# Editing a nanobody against trehalose 6-phosphate phosphatase

Target, trehalose 6-phosphate phosphatase from Dermatophilus congolensis: MTTLTPHTTALLARAAGAAHLIVASDFDGTLAPFHDDPMAVRPLAGTIEALQHLARLPHTTSALVSGRDLATLAHLTDNPHNITLIASHGAQSNNPRIADAAPLTDTQQATLAHLNHLAHTLKQRYPGITIENKSAAVVIHVRQLPPQQRQEAIDAAITTIRTHTNLEPLLGKNVVETAVLHATKGSALTTLATLTHPQPTLVYFGDDLTDETVFETFHDPQTSFMFKVGDGPTAATTRLPDPHYVHAALTCLTHLRTQHTQHT

Starting nanobody, numbered sequentially along the chain: EVQLVESGGGLVQPGGSLRLSCAASGGDAGLDRVGWFRQAPGKEREFVAAIDLRARVRAYADSVKGRFTISADNSKNTAYLQMNSLKPEDTAVYYCAKMYDKWIEDWGQGTLVTVSS

Predicted starting complex, target first:
């Protein structure tokens, strides 16, 4: 039987009384039990519905924050209405202002322009290269090159970037991506908070090492209600055993927030 | 399928250092998240350290924090575990793992580390 502690219930009651509330959660291992097949993972019944209900209440925003890419996250959650999806550890979102909102310094903008120039120089040598410009990164795609040229182009891209910048490129499948700014779950939620209100209250649930970027960012006990799911060291102030307790917390929070935002 | 090969194990005195390497080859060999685990005789395999290259975060078991450093060079498809101030209780077979979130996609064969005077 899933029963919240009195301490957890008291924290949720304080959060529910906030003028502006963001309720955000990781997906895997937080809203959804792990599965041997990552594509078979599904949220516990009622969790997405609770987030959707919360998002309809006055001054209340719901978000999912995940390492999954946006298409996969949307698929596994059945394209939920009224929930902000923050995917790829903060690099993608169904809200484009979040995806594009980290302002670059003048130096970072100059470096990004330099990266784009280097990528076009590589394209002159390897005309099958495709260049993708992200707000804070340049992505070099080599898939369209003949197979025998792909590794040479990858090596040339890495060498060129390391020689002419202080940046470390990240190698993916037929892709070399170089970022001048790196999104985290913490930085993405900071952006969402800024778009919502200067000092919103944040409730967050997470189970993974990447969720620690949120716990380390949002540590003011008056406005930050951070819940670590499962075992392990954490910067979060409160722990929940598993996703069933996250579901119970969301249900509790939905009830309390409804009472707060409506005259009963 | 990705093959992971650990190297750098051996015999070392207490207080010494070793650097383990984990080289990935074959298939989709790009490393996004790498974990190091260890198994001492008669014990279950336990977590040691992890690095997520996209999120740029590292985590360590409490027993090794401050002594071990995980790193990776994605362009060489290689991850590393620098082990300093080694203790006899660090004796184990060390395994690297290619990971997606907490899922283990592939394991290495293991490399033996023995810390003994």

Every structure and outcome here is a computed prediction, and none comes from a measurement.

Round 1. Ala55Leu, in the binder's CDR2, is predicted to impair binding. Ala55 rests against target His89 and Thr210, and with leucine the complex cannot be modelled reliably. The site probably has room for a methyl group but not for a larger, branched side chain. The starting design remains the running best.

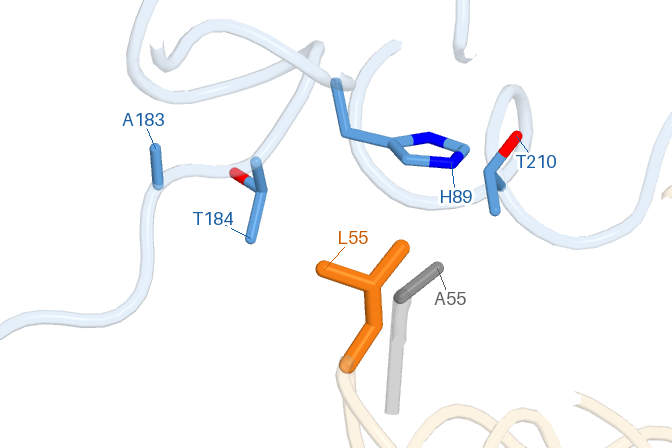
Ala55Leu beside target His89, Ala183, Thr184 and Thr210, with the old side chain gray, the new one orange and target residues blue. These views use one predicted model apiece and draw its polar contacts as dashes; the text goes by what most predictions agree on, which may be fewer bonds.

Round 2. Ala50Met/Val57Thr, both in CDR2, gives a large predicted loss and is dropped. Binder Ala50 only grazes target Leu209, while Val57 lies against target Leu209 and Thr210. The variant has no dependable placement. Methionine may crowd the site, or threonine's hydroxyl may suit the leucine surface poorly, but the two effects cannot be separated.

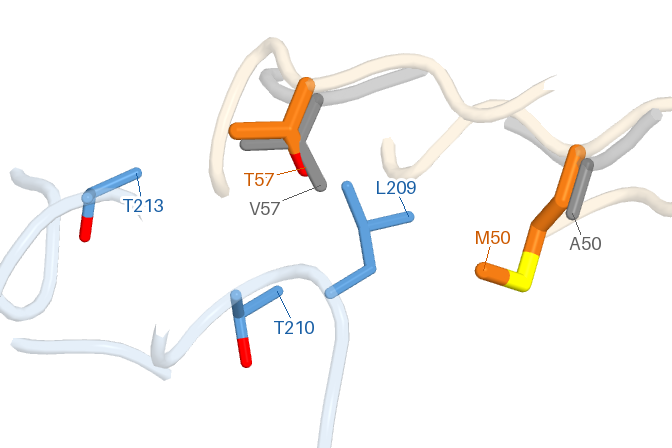
Ala50Met/Val57Thr with target Leu209, Thr210 and Thr213.

Round 3. Met99Phe, in CDR3, is predicted to improve binding and enters the running best. Neither side chain keeps a contact with the target. Nearby, binder Lys102 gains a salt bridge to target Asp26 and settles against target Asp28, moving its hydrogen bond from the Asp207 backbone to that of Asp28. Binder Asp101 is no longer close to the like charge of target Asp208, though binder Asn74 loses contact with target Leu170. Phenylalanine may act indirectly, shaping the loop so that its lysine fits this acidic patch.

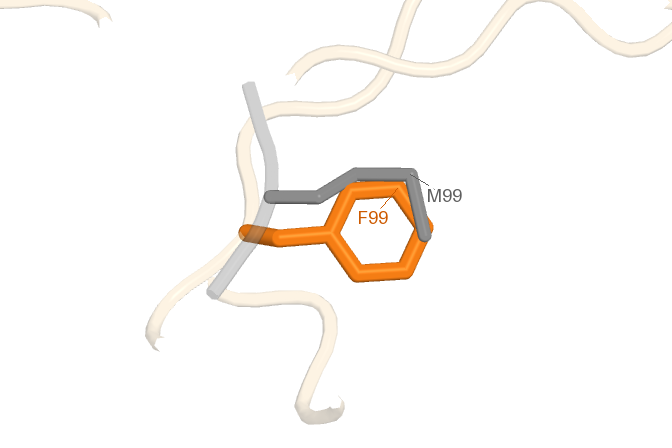
Met99Phe, with no target residue near enough to be drawn.

Round 4. Gly30Ser, in CDR1, leaves predicted binding about the same and is not kept. Glycine has no lasting target contact, and serine just brushes target Gly172. A salt bridge also appears between binder Arg54 and target Glu177, without evident net benefit.

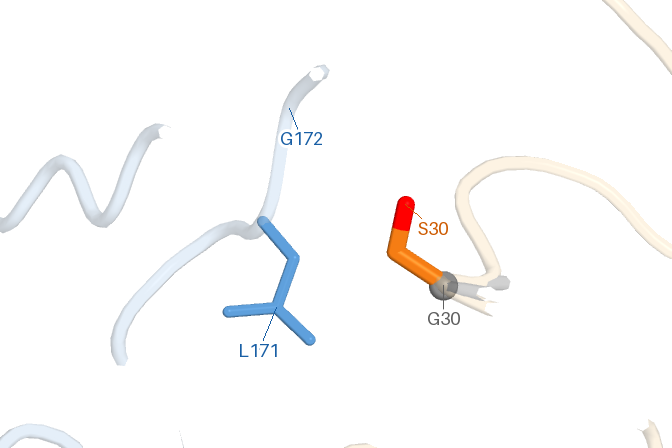
Gly30Ser near target Leu171 and Gly172, with the old binder laid onto the new pose.

Round 5. Asp52Ser, in CDR2, makes little predicted difference, so the running best stands. The aspartate's faint contacts with target His89, Leu209 and Thr210 disappear. Binder Leu53 meets target Leu170, and binder Arg54 again pairs with target Glu177. Either the aspartate contributes little or these changes offset its removal.

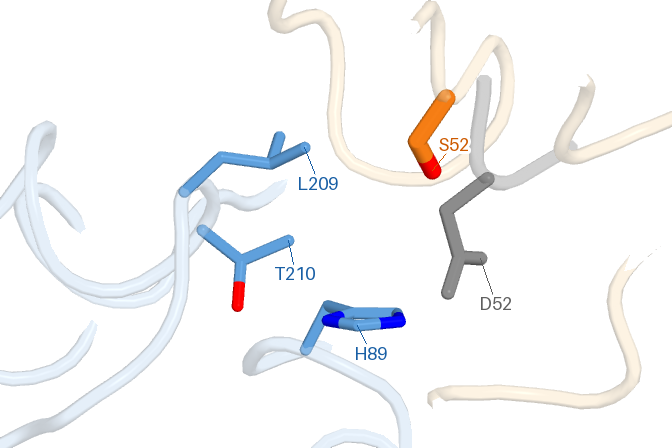
Asp52Ser with target His89, Leu209 and Thr210.

Round 6. With Arg56Leu, in CDR2, the design is predicted to bind about as well as before, and the edit is set aside. Both side chains lie against target His182, but only arginine hydrogen-bonds to it. That bond therefore seems dispensable when the packing is preserved.

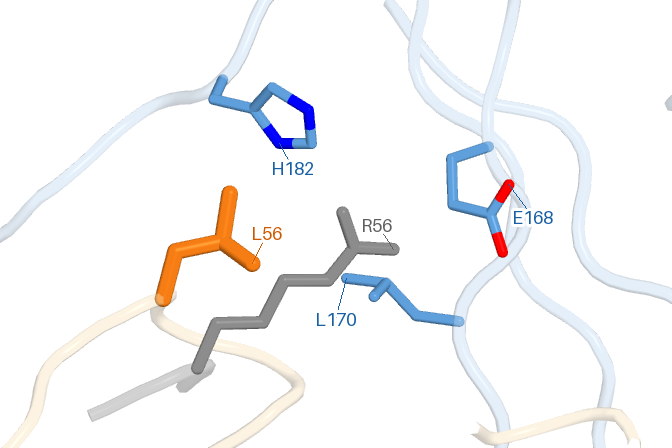
Arg56Leu with target Glu168, Leu170 and His182.

Round 7. Asp52Glu/Trp103Tyr is a predicted loss and is discarded. In CDR3, Trp103 spreads across target Asp28, Phe34, Pro38, Val41 and Arg68 and hydrogen-bonds to the His35 backbone. Tyrosine keeps Phe34 and Pro38 and forms a hydrogen bond to target Asp28, but gives up the rest. In CDR2, Glu52 reaches target Thr210 and Arg54 bridges to target Glu177. The smaller ring's poorer coverage is a plausible cause, although Glu52 may share the blame.

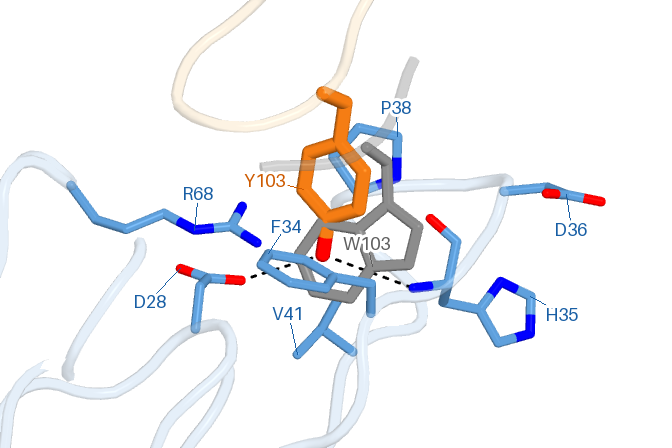
Trp103Tyr among target Asp28, Phe34, His35, Pro38, Val41 and Arg68.

Round 8. Asp32Ile/Val57Ile brings a predicted gain, and both edits join the running best. In CDR1, Asp32 has no stable partner, whereas Ile32 sits against target Leu170 and Gly172. Binder Ile57 keeps valine's contact with target Leu209 and extends to Glu212 and Thr213. Elsewhere, binder Arg54 pairs with target Glu177, binder Asn74 regains target Leu170, and binder Ala59 leaves target Leu209. Added nonpolar packing probably helps, though neither edit is tested alone.

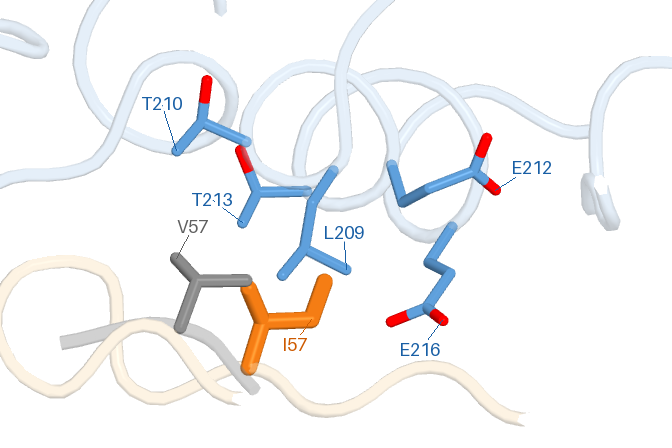
Val57Ile with target Leu209, Thr210, Glu212, Thr213 and Glu216.

Round 9. Gly30Ser, now made on the updated running best, is again neutral for predicted binding. Glycine skims target Leu171, while serine presses against target Gly172. In the binder framework, Ser75 loses its hydrogen bond to target Arg162, which may cancel any benefit. Glycine stays.

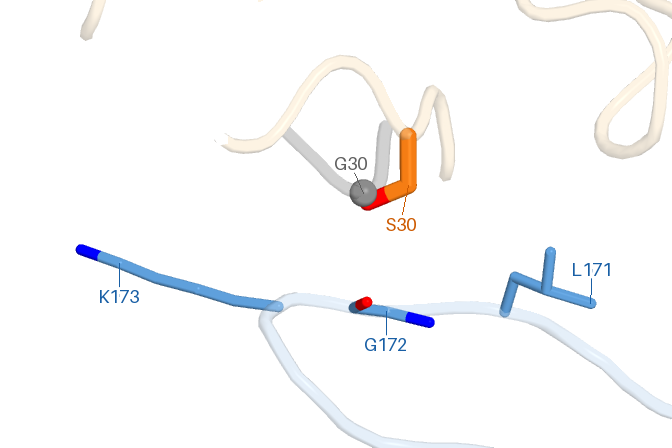
Gly30Ser with target Leu171, Gly172 and Lys173.

Round 10. The CDR2 variant Leu53Phe is predicted to bind worse, and leucine is retained. Leucine scarcely reaches target Leu170, whereas phenylalanine makes fuller contact with it. That looks favorable, so the contacts do not explain the loss.

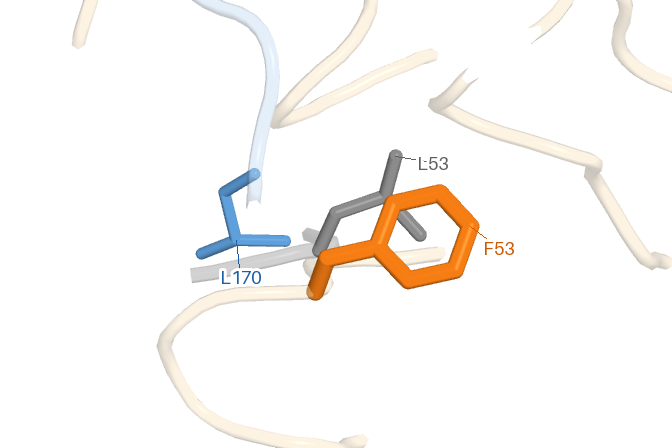
Leu53Phe beside target Leu170.

Round 11. Ile32Leu/Asp101Glu is predicted to impair binding and is not carried forward. Leucine touches target Leu170 and Gly172 just as isoleucine does. In CDR3, Asp101 sits near the like charge of target Asp28, while the longer glutamate lies against target Gly67 and Arg68. Neither change looks harmful locally. Binder Arg54 loses its salt bridge to target Glu177, which may matter, although gaining it brings no clear benefit in rounds 4 and 5.

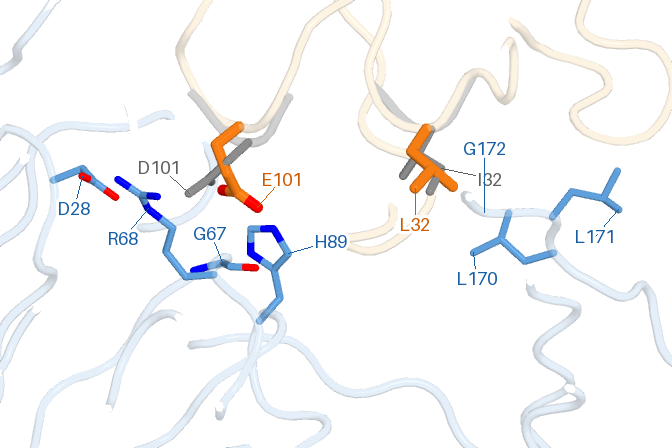
Ile32Leu/Asp101Glu with target Asp28, Gly67, Arg68, Leu170 and Gly172.

Round 12. Arg58Ala, in CDR2, yields a predicted gain and becomes part of the running best. Both side chains have only marginal contact with target Leu209, and binder Trp103 loses its contact with target Val41. Removing a long, charged side chain may ease the loop's fit, but the contacts offer no explanation.

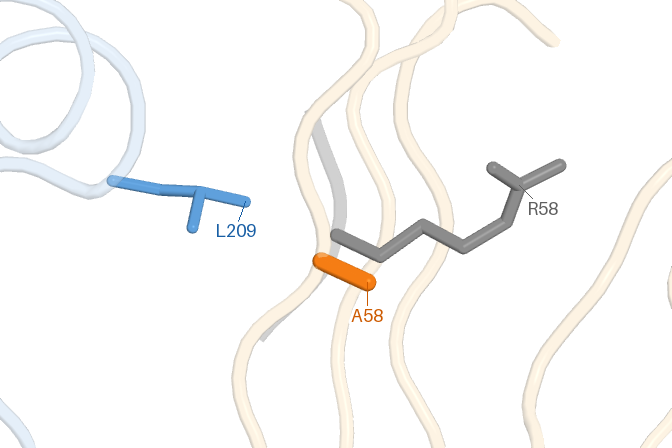
Arg58Ala beside target Leu209.

Round 13. With Ala50Gly/Tyr100Glu the design is predicted to bind better, and both edits are kept. Binder position 50 grazes target Leu209 before and after. In CDR3, Tyr100 touches target Pro38 and Arg68 in the starting design but by now has no persistent contact, and glutamate makes none either. Binder Arg33 comes off target Leu209, and binder Lys102 nears the like charge of target Lys185. These shifts do not account for the gain, which cannot be assigned to either edit.

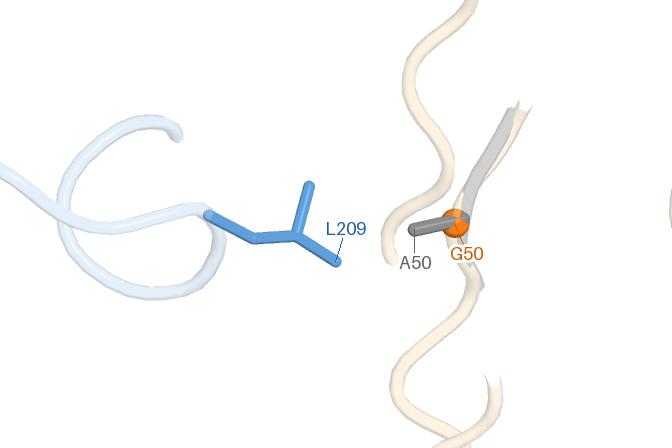
Ala50Gly beside target Leu209.

Round 14. Gly30Asp/Trp103Tyr produces a large predicted loss, leaving the running best unchanged. Beforehand, binder Gly30 lightly touches target Leu171 and Gly172, and Trp103 covers target Asp28, Phe34, Pro38 and Val41 while bonding to the His35 backbone. No trustworthy complex emerges for the variant. Tyr103 also features in the loss of round 7, which casts suspicion on it, but a new charge at position 30 could contribute.

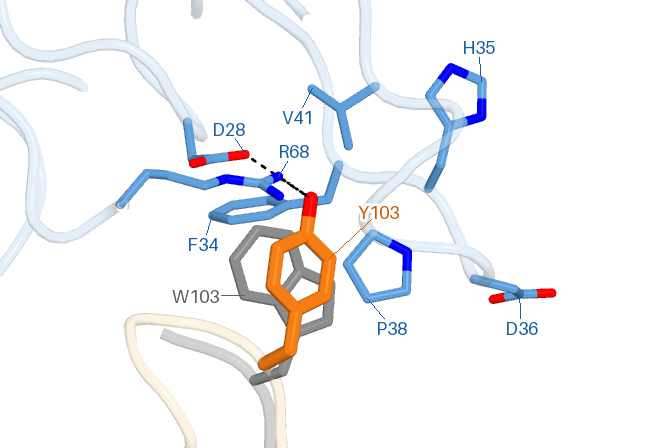
Trp103Tyr with target Asp28, Phe34, His35, Pro38 and Val41.

Round 15. Ile32Tyr/Phe99Lys is predicted to bind far worse and is rejected. In the running best, Ile32 lies against target Leu170 and Leu171, and Phe99 still has no regular target contact. The variant's placement is too uncertain to read contacts from. Tyrosine may be too bulky for the target strand, lysine may disturb a CDR3 shape supported by phenylalanine, or both.

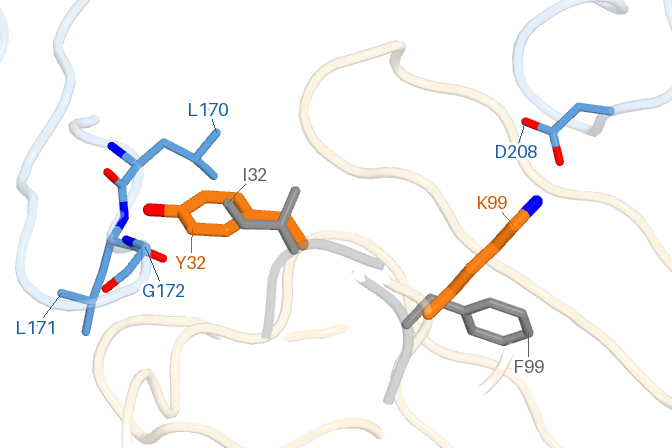
Ile32Tyr/Phe99Lys laid onto the earlier design's pose, with target Leu170, Leu171, Gly172 and Asp208.

The overall best is the design from round 13: EVQLVESGGGLVQPGGSLRLSCAASGGDAGLIRVGWFRQAPGKEREFVAGIDLRARIAAYADSVKGRFTISADNSKNTAYLQMNSLKPEDTAVYYCAKFEDKWIEDWGQGTLVTVSS

It carries Asp32Ile/Ala50Gly/Val57Ile/Arg58Ala/Met99Phe/Tyr100Glu. It is predicted to bind far better than the starting nanobody, and its interface is modelled with confidence.

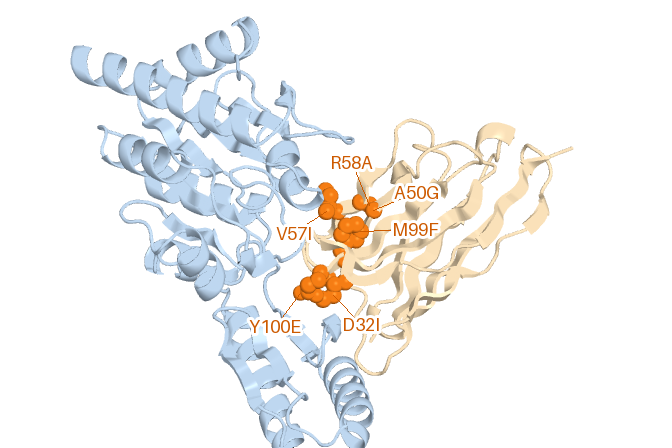
The whole final complex, with the target pale blue, the binder pale orange and side chains that differ from the start as orange spheres.

Against this target, the predictions favor positive side chains facing its acidic residues: binder Lys102 at target Asp26 and Asp207, binder Arg33 at Asp208, and binder Arg54 at Glu177. None of these binder residues is edited, so their case rests on modelled contacts. The predictions also favor tryptophan at binder position 103, over the target loop from Phe34 to Val41, and isoleucines at 32 and 57, against target Leu170 and Leu209 respectively. Binder framework residues Asn74 and Ser75 add hydrogen bonds to the target's Leu171 backbone and to Arg162.

Positions with little direct contact count too, with the predictions preferring binder Phe99, Ala58 and the pair Gly50 and Glu100. They argue against enlarging binder Ala55 to leucine or Leu53 to phenylalanine. Less certainly, because the evidence comes from paired edits, they disfavor tyrosine at 103 or 32, methionine at 50, threonine at 57, aspartate at 30 and lysine at 99. Even the conservative Leu32, Glu52 and Glu101 appear only in designs predicted to bind worse.